# Reading a Nanobody Interface on TagF, One Replacement at a Time

An arginine on a surface helix, with a glutamate close by on the same helix, gives this site its character: positive and negative charge side by side, bordered by aromatic and greasy residues. The target is TagF, a type VI secretion system-associated protein from Pseudomonadota.

Target sequence: MSMVAPIFQAETAVGWYGKIPAAGDFVMRQLPYPLLRAWERWMQSGLNALRQQGAQMLSQHYAVAPAWNFLLPAGLGCDAVQLGCLAPSHDRVGRHYPLAAILGVPPAEFDNALLEGAAPFYRQVGEAILGAVRQGLSVEQLSDRLAAVPGDWRGRPPRGGAGDILAVLEPGAGDQGLAWPELSLSFDARGATGFWWTHQGDGAPLQTHTHNGEPDDALFARLFGPQRGDVS

That arginine is Arg37 and the glutamate is Glu40. Around them lie the target's Tyr33, Pro34 and Leu36, and further off Trp16, Met28, Arg29, Val139 and Ser143.

The binder is a nanobody, numbered sequentially along its chain.

Starting design: QVQLQESGGGLVQAGGSLRLSCAASGSTFNIIITDWDRQAPGKQRELVATILSDGTTEYADSVKGRFTISRDNAKNTVYLQMNSLKPEDTAVYYCNAFKEVARYIIVQYWGQGTQVTVSS

Predicted starting complex, target first:
Amino acid sequence: MSMVAPIFQAETAVGWYGKIPAAGDFVMRQLPYPLLRAWERWMQSGLNALRQQGAQMLSQHYAVAPAWNFLLPAGLGCDAVQLGCLAPSHDRVGRHYPLAAILGVPPAEFDNALLEGAAPFYRQVGEAILGAVRQGLSVEQLSDRLAAVPGDWRGRPPRGGAGDILAVLEPGAGDQGLAWPELSLSFDARGATGFWWTHQGDGAPLQTHTHNGEPDDALFARLFGPQRGDVS
Amino acid sequence: QVQLQESGGGLVQAGGSLRLSCAASGSTFNIIITDWDRQAPGKQRELVATILSDGTTEYADSVKGRFTISRDNAKNTVYLQMNSLKPEDTAVYYCNAFKEVARYIIVQYWGQGTQVTVSS
Repeated sequence: MSMVAPIFQAETAVGWYGKIPAAGDFVMRQLPYPLLRAWERWMQSGLNALRQQGAQMLSQHYAVAPAWNFLLPAGLGCDAVQLGCLAPSHDRVGRHYPLAAILGVPPAEFDNALLEGAAPFYRQVGEAILGAVRQGLSVEQLSDRLAAVPGDWRGRPPRGGAGDILAVLEPGAGDQGLAWPELSLSFDARGATGFWWTHQGDGAPLQTHTHNGEPDDALFARLFGPQRGDVS
Repeated sequence: QVQLQESGGGLVQAGGSLRLSCAASGSTFNIIITDWDRQAPGKQRELVATILSDGTTEYADSVKGRFTISRDNAKNTVYLQMNSLKPEDTAVYYCNAFKEVARYIIVQYWGQGTQVTVSS
């Protein structure tokens, strides 16, 4: 892997896959093939299972669900830790299908201390995803926004020199920890537990969820199916 | 506009071999990825093997060393050679292809599946 060549290397660039309202077909870029297939299998299976639970499940629950940030251990689709954001979406003619943006990090290059600087990453990725899903960004605009997300905070030393590169990339943002502060103490890059929490940039209340093993229909339903009442 | 047709499935004894074929027809230029997936009863579909347009191949750990994916461009056909078959390999095997139809736009095609049954 080369850190000086921003090319189609999944471990150094944010890839994406799914549907967006501005496009008539699936969109995909810079996603390692094993990750594309793993996400495709899960999204298709989960969406179909949710449809089968009732005629209005997609309109009443999936379509209005929040975007979810994720942190997944290596071994759940390829040998990489996965960081990113997943949102309910649809294509130009309204066919429901999610959009995911994913950064893969080899587990040998991952240290939980990197999560201390990850909040700007999750904010920027979530903003790009929600721009495509809710504001009608084109695939080119989505691509430009995701390409602008720095993937290099993980080259930062775990302690000494803290914040130098991040401070340059996000002036005025400060070191805001992830919305789930215990995450850096709990995550095991080579374990089996994935961590999911709602993206906060659109005012959604924080929800957190852990899932053991490969994503399955139960996880999909937890993220996008009926929730405990959020009535206000 | 791509149609995928699988063939070569069947019943075989453990330790035996089968060769699956996935013949593509229609507008087959710009197919960038072709896969074999499988789904056993009661389980999620899993990736078995992948071949990219540049010839690069990848395999699930459970089949490495036993299965080989290959392509015959003249016949627009992708093969899965399955050797040393085990009862755990019993599944419906699906061919799947991704075609790039425009910049950033991918269309996905599926075959109907072929049953492979490995008896002990």

In its modelled complex, Asp35 and Asp37 form salt bridges with the target's Arg37, while Tyr104, in CDR3, reaches Trp16, Arg29, Val139, Glu140 and Ser143. All structures and effects here are computed, not measured: each effect rests on how a structure prediction model rates the interface.

## Gln108Arg

What happens when the polar Gln108, in CDR3, becomes a positively charged arginine? The replacement is predicted to strengthen binding, and this mutant becomes the working design. Gln108 hydrogen-bonds to the target's Glu40 and packs against it; Arg108 forms a salt bridge with it instead. Opposite charges probably help here, though the pose also shifts: Thr50 gains contact with the target's Arg37, while Asp37 loses its salt bridge there.

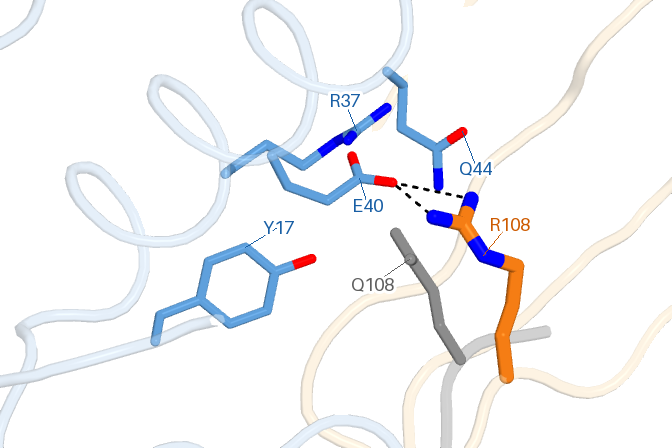
Gln108Arg in close-up, with the old side chain gray, the new one orange, and the target's Tyr17, Arg37, Glu40 and Gln44 blue. Here and below, any dashes link polar atoms that lie close in one sampled model; the text goes by what most predictions agree on, which may be fewer bonds.

## Tyr104Pro

Can a compact proline stand in for the large aromatic Tyr104 in CDR3? The replacement is predicted to weaken binding greatly, so the working design stays as it was. Tyr104 packs against the target's Trp16, Arg29, Val139, Glu140 and Ser143, hydrogen-bonds to Ser143, and pairs backbone to backbone with Met28. With Pro104 the model settles on no reliable placement. Proline offers neither the aromatic ring nor the hydroxyl, which may be why.

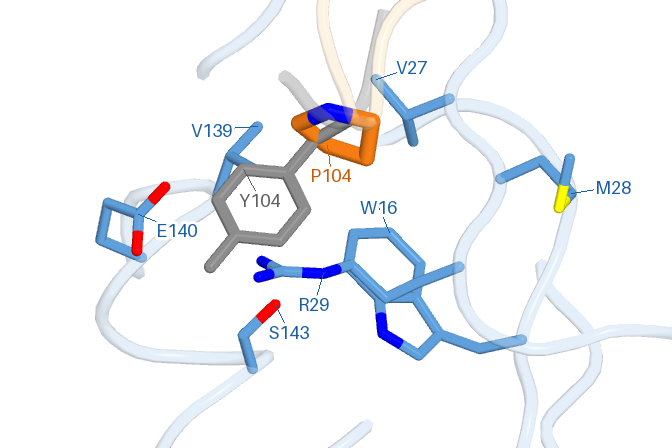
Tyr104Pro in close-up, with the target's Trp16, Val27, Met28, Arg29, Val139, Glu140 and Ser143.

## Ile33Ala

Does the binder's residue 33, in CDR1, need the bulk of isoleucine, or will alanine do? Trimming it is predicted to strengthen binding by a large margin, and the alanine is carried forward. In the working design Ile33 only grazes the target's Leu36 and Arg37; Ala33 packs on the target's Tyr33. The pose shifts too: Asp35 now hydrogen-bonds to Tyr33 and packs on it, and Asp37 regains its salt bridge with Arg37. The smaller side chain may allow this closer fit, even though contacts from Ile32, Leu47 and Thr50 are lost.

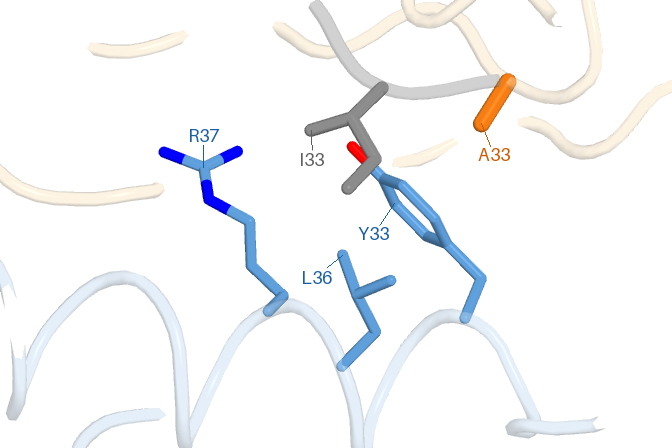
Ile33Ala in close-up, with the target's Tyr33, Leu36 and Arg37.

## Arg103Tyr with Tyr104Ile

What if two CDR3 neighbors change together, Arg103 to tyrosine and Tyr104 to isoleucine? The pair is predicted to weaken binding severely, and the working design is kept. Arg103 sits near the target's Arg29, a like charge, so removing it might look attractive. But the same mutant gives up Tyr104, with its broad packing and its hydrogen bond to Ser143, and no dependable pose emerges. The two effects cannot be separated here.

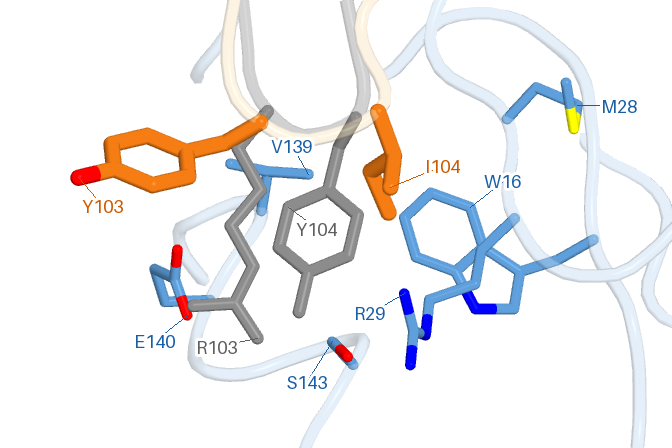
Arg103Tyr and Tyr104Ile laid onto the earlier design's pose, with the target's Trp16, Met28, Arg29, Val139, Glu140 and Ser143.

## Ala33Arg

How does the small Ala33 compare with a long, charged arginine at the same CDR1 position? Arginine is predicted to weaken binding greatly, and alanine stays. Ala33 packs on the target's Tyr33, whereas the model finds no trustworthy arrangement for Arg33. A likely reason is size: the spot that alanine fills may have little room for a much longer side chain.

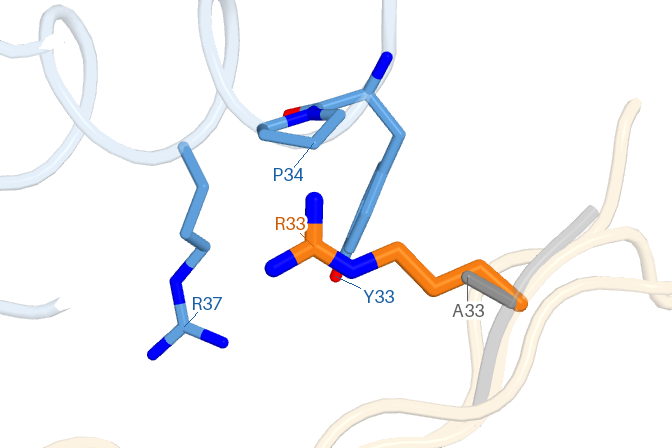
Ala33Arg laid onto the earlier design's pose, with the target's Tyr33, Pro34 and Arg37.

## Thr50Tyr with Leu52Trp

Would larger aromatic side chains in CDR2, tyrosine for Thr50 and tryptophan for Leu52, make more of the target's Tyr33? Together they are predicted to weaken binding, and neither is adopted. Thr50 and Leu52 both pack on Tyr33 beforehand. Afterward Tyr50 touches Tyr33 and Pro34, and Trp52 still packs on Tyr33, so the listed contacts do not explain the loss. The pose does shift, and the two replacements are not tested apart.

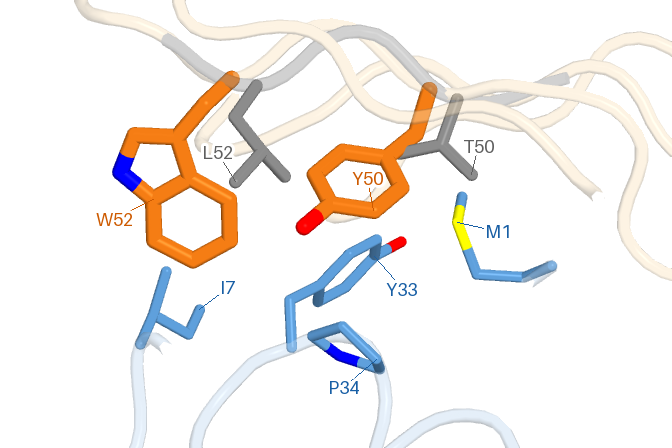
Thr50Tyr and Leu52Trp in close-up, with the target's Met1, Ile7, Tyr33 and Pro34.

## Asp35Trp

What becomes of the interface if Asp35, in CDR1, trades its negative charge for a bulky aromatic ring? Binding is predicted to weaken greatly, and aspartate remains. Asp35 forms a salt bridge with the target's Arg37, and hydrogen-bonds to and packs on Tyr33. For Trp35 the model gives no convincing pose. Tryptophan carries no charge to pair with Arg37, a plausible cause.

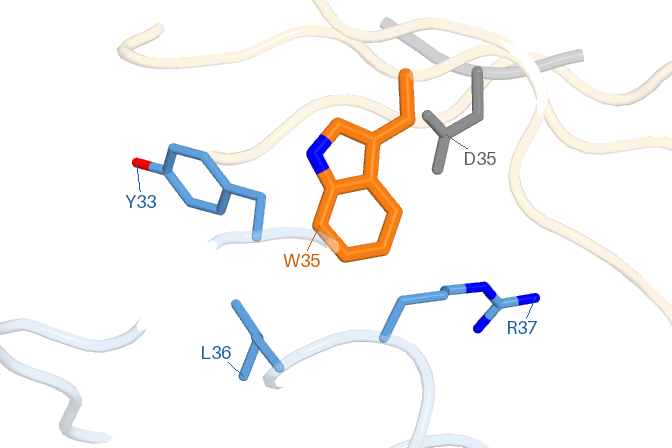
Asp35Trp in close-up, with the target's Tyr33, Leu36 and Arg37.

## Tyr104Asp

Since the target's Arg29 lies beside Tyr104, might an aspartate there do better? It is predicted to weaken binding, though less drastically than proline at the same position, and the tyrosine is retained. Asp104 does gain a salt bridge with Arg29, and it keeps the backbone pairing with Met28 and the packing on Arg29 and Val139. It loses contact with Trp16, Glu140 and Ser143. The new charge pair apparently does not make up for the missing aromatic bulk.

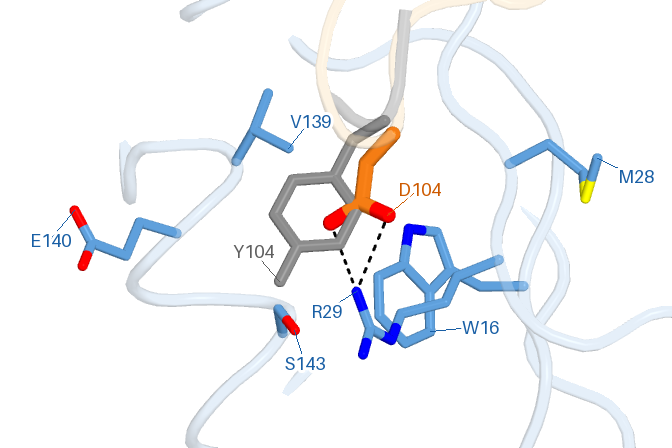
Tyr104Asp in close-up, with the target's Trp16, Met28, Arg29, Val139, Glu140 and Ser143.

## Asp35Ser with Tyr59Arg

Can a small polar serine replace Asp35 if Tyr59, in CDR2, becomes arginine at the same time? This mutant is predicted to bind far more weakly, and it is set aside. Tyr59 has no steady contact with the target, while Asp35 holds its salt bridge to Arg37 and its hydrogen bond to Tyr33. The model reaches no firm pose for the pair. Serine's lack of charge may matter, but the added arginine could contribute as well.

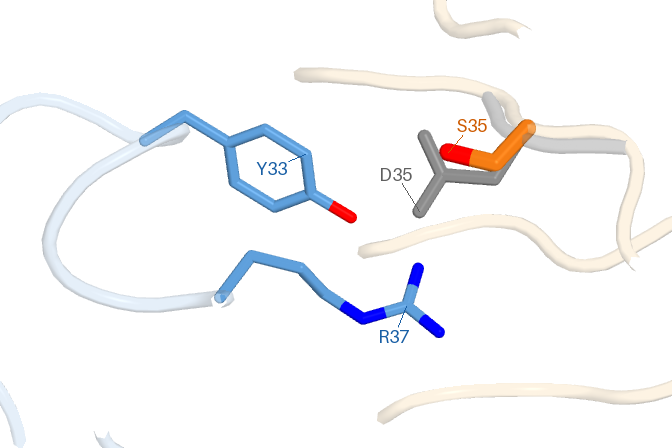
Asp35Ser laid onto the earlier design's pose, with the target's Tyr33 and Arg37.

## Asp35Glu

If charge is what counts at position 35, does glutamate, equally negative but longer, serve as well? It is predicted to weaken binding by a large margin, and aspartate holds its place. Asp35 engages both Arg37 and Tyr33 of the target; with Glu35 no credible placement is found. Negative charge alone therefore seems insufficient, and the extra length probably fits poorly.

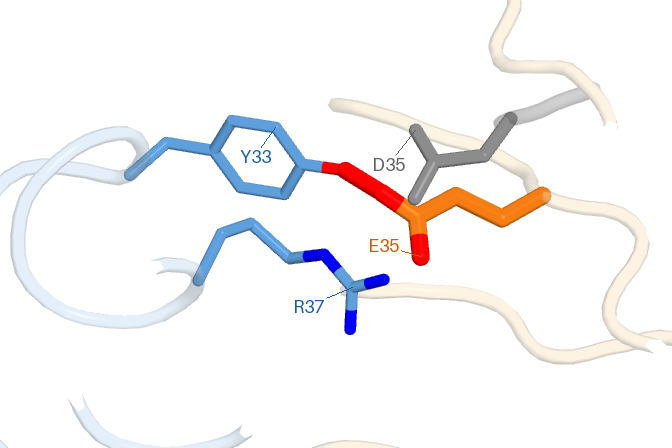
Asp35Glu in close-up, with the target's Tyr33 and Arg37.

## Glu58Ile with Ile106Val

What does a double mutant do that swaps the charged Glu58 in CDR2 for isoleucine and trims Ile106 in CDR3 to valine? It is predicted to strengthen binding, and both replacements enter the working design. Glu58 packs on the target's Pro34; Ile58 packs on Pro34 and Pro6. Val106 keeps the backbone pairing with Phe26 and the packing on Phe26 and Met28, but gives up Tyr17. A greasy side chain plausibly suits the two prolines better than a charged one, yet the gain belongs to the pair.

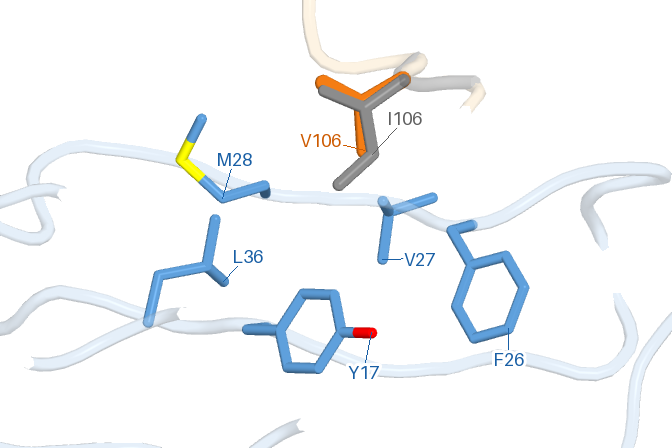
Ile106Val in close-up, with the target's Tyr17, Phe26, Val27, Met28 and Leu36.

## Val107Thr

Does it matter whether CDR3 residue 107 is the greasy valine or the similarly sized but polar threonine? Binding is predicted to stay about the same, and valine is kept. Either side chain only skims the target's Asp25. Neighboring Ile105 loses its packing on Asp25, with little apparent consequence.

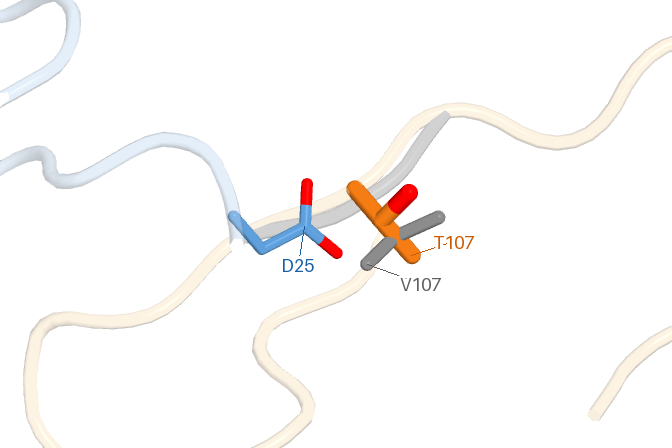
Val107Thr in close-up, with the target's Asp25.

## Ala33Tyr

Could an uncharged aromatic residue succeed Ala33 in CDR1? Tyrosine is predicted to weaken binding greatly, and alanine stays. On paper Tyr33 of the binder does more: it packs on the target's Tyr33 and Arg37 and hydrogen-bonds to Glu40. Meanwhile Asp35 loses its hydrogen bond to and packing on the target's Tyr33, and Asp37 loses its salt bridge with Arg37. The larger side chain may be displacing these neighbors.

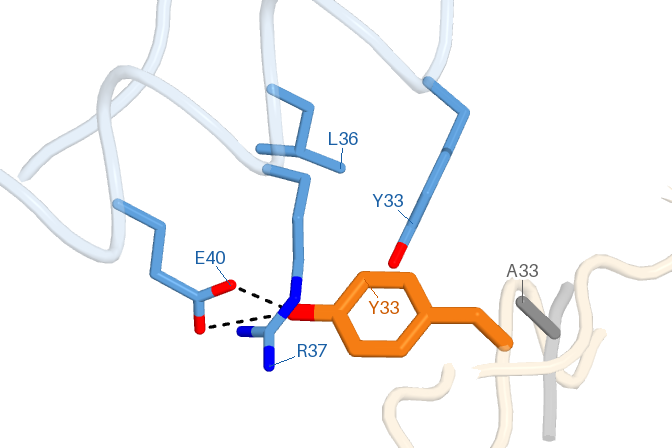
Ala33Tyr in close-up, with the target's Tyr33, Leu36, Arg37 and Glu40.

## Asp35Tyr with Tyr104Ala

What if Asp35 becomes tyrosine while Tyr104 shrinks to alanine? The combination is predicted to weaken binding severely, and the working design is unchanged. It removes the charge that faces the target's Arg37 and the aromatic ring that packs on Trp16, Arg29, Val139 and Ser143. No reliable pose results, and the mutant cannot show which loss weighs more.

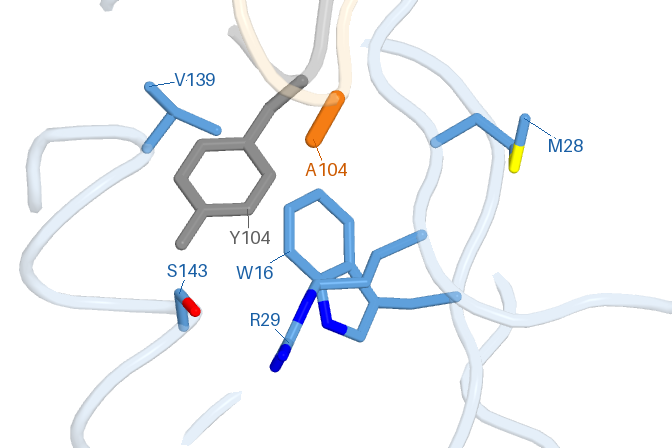
Tyr104Ala laid onto the earlier design's pose, with the target's Trp16, Met28, Arg29, Val139 and Ser143.

## The finished design

The best design overall carries Ile33Ala, Glu58Ile, Ile106Val and Gln108Arg, and is predicted to bind far more strongly than the start. Whether it binds in reality is unknown.

Final design: QVQLQESGGGLVQAGGSLRLSCAASGSTFNIIATDWDRQAPGKQRELVATILSDGTTIYADSVKGRFTISRDNAKNTVYLQMNSLKPEDTAVYYCNAFKEVARYIVVRYWGQGTQVTVSS

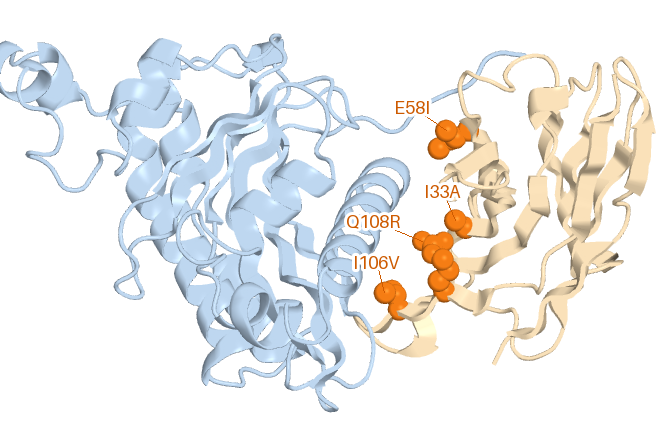
The whole final complex, with the target pale blue, the binder pale orange, and the side chains that differ from the start shown as orange spheres.

## What this target wants from a binder

The predictions favor an aspartate at binder position 35, facing the target's Arg37 and Tyr33. Glutamate alone and tryptophan alone both fare much worse, so charge and compact size both seem to matter. Next to it, position 33 favors a small alanine over isoleucine, arginine or tyrosine; extra contacts there do not guarantee a better result.

In CDR3, position 104 favors tyrosine, whose ring and hydroxyl serve the patch around Trp16, Arg29, Val139 and Ser143. Proline and aspartate each do worse alone, while isoleucine and alanine are tried only alongside other changes. Position 108 favors a positive charge to meet Glu40.

Greasy side chains at 58 and 106 are favored as a pair, near Pro6 and Pro34 and near Phe26 and Met28. Position 107 appears tolerant of valine or threonine. At 50 and 52, the predictions advise against introducing two large aromatics together. The broad caution is to avoid bulk near the target's Tyr33 and to avoid giving up the charge that answers Arg37.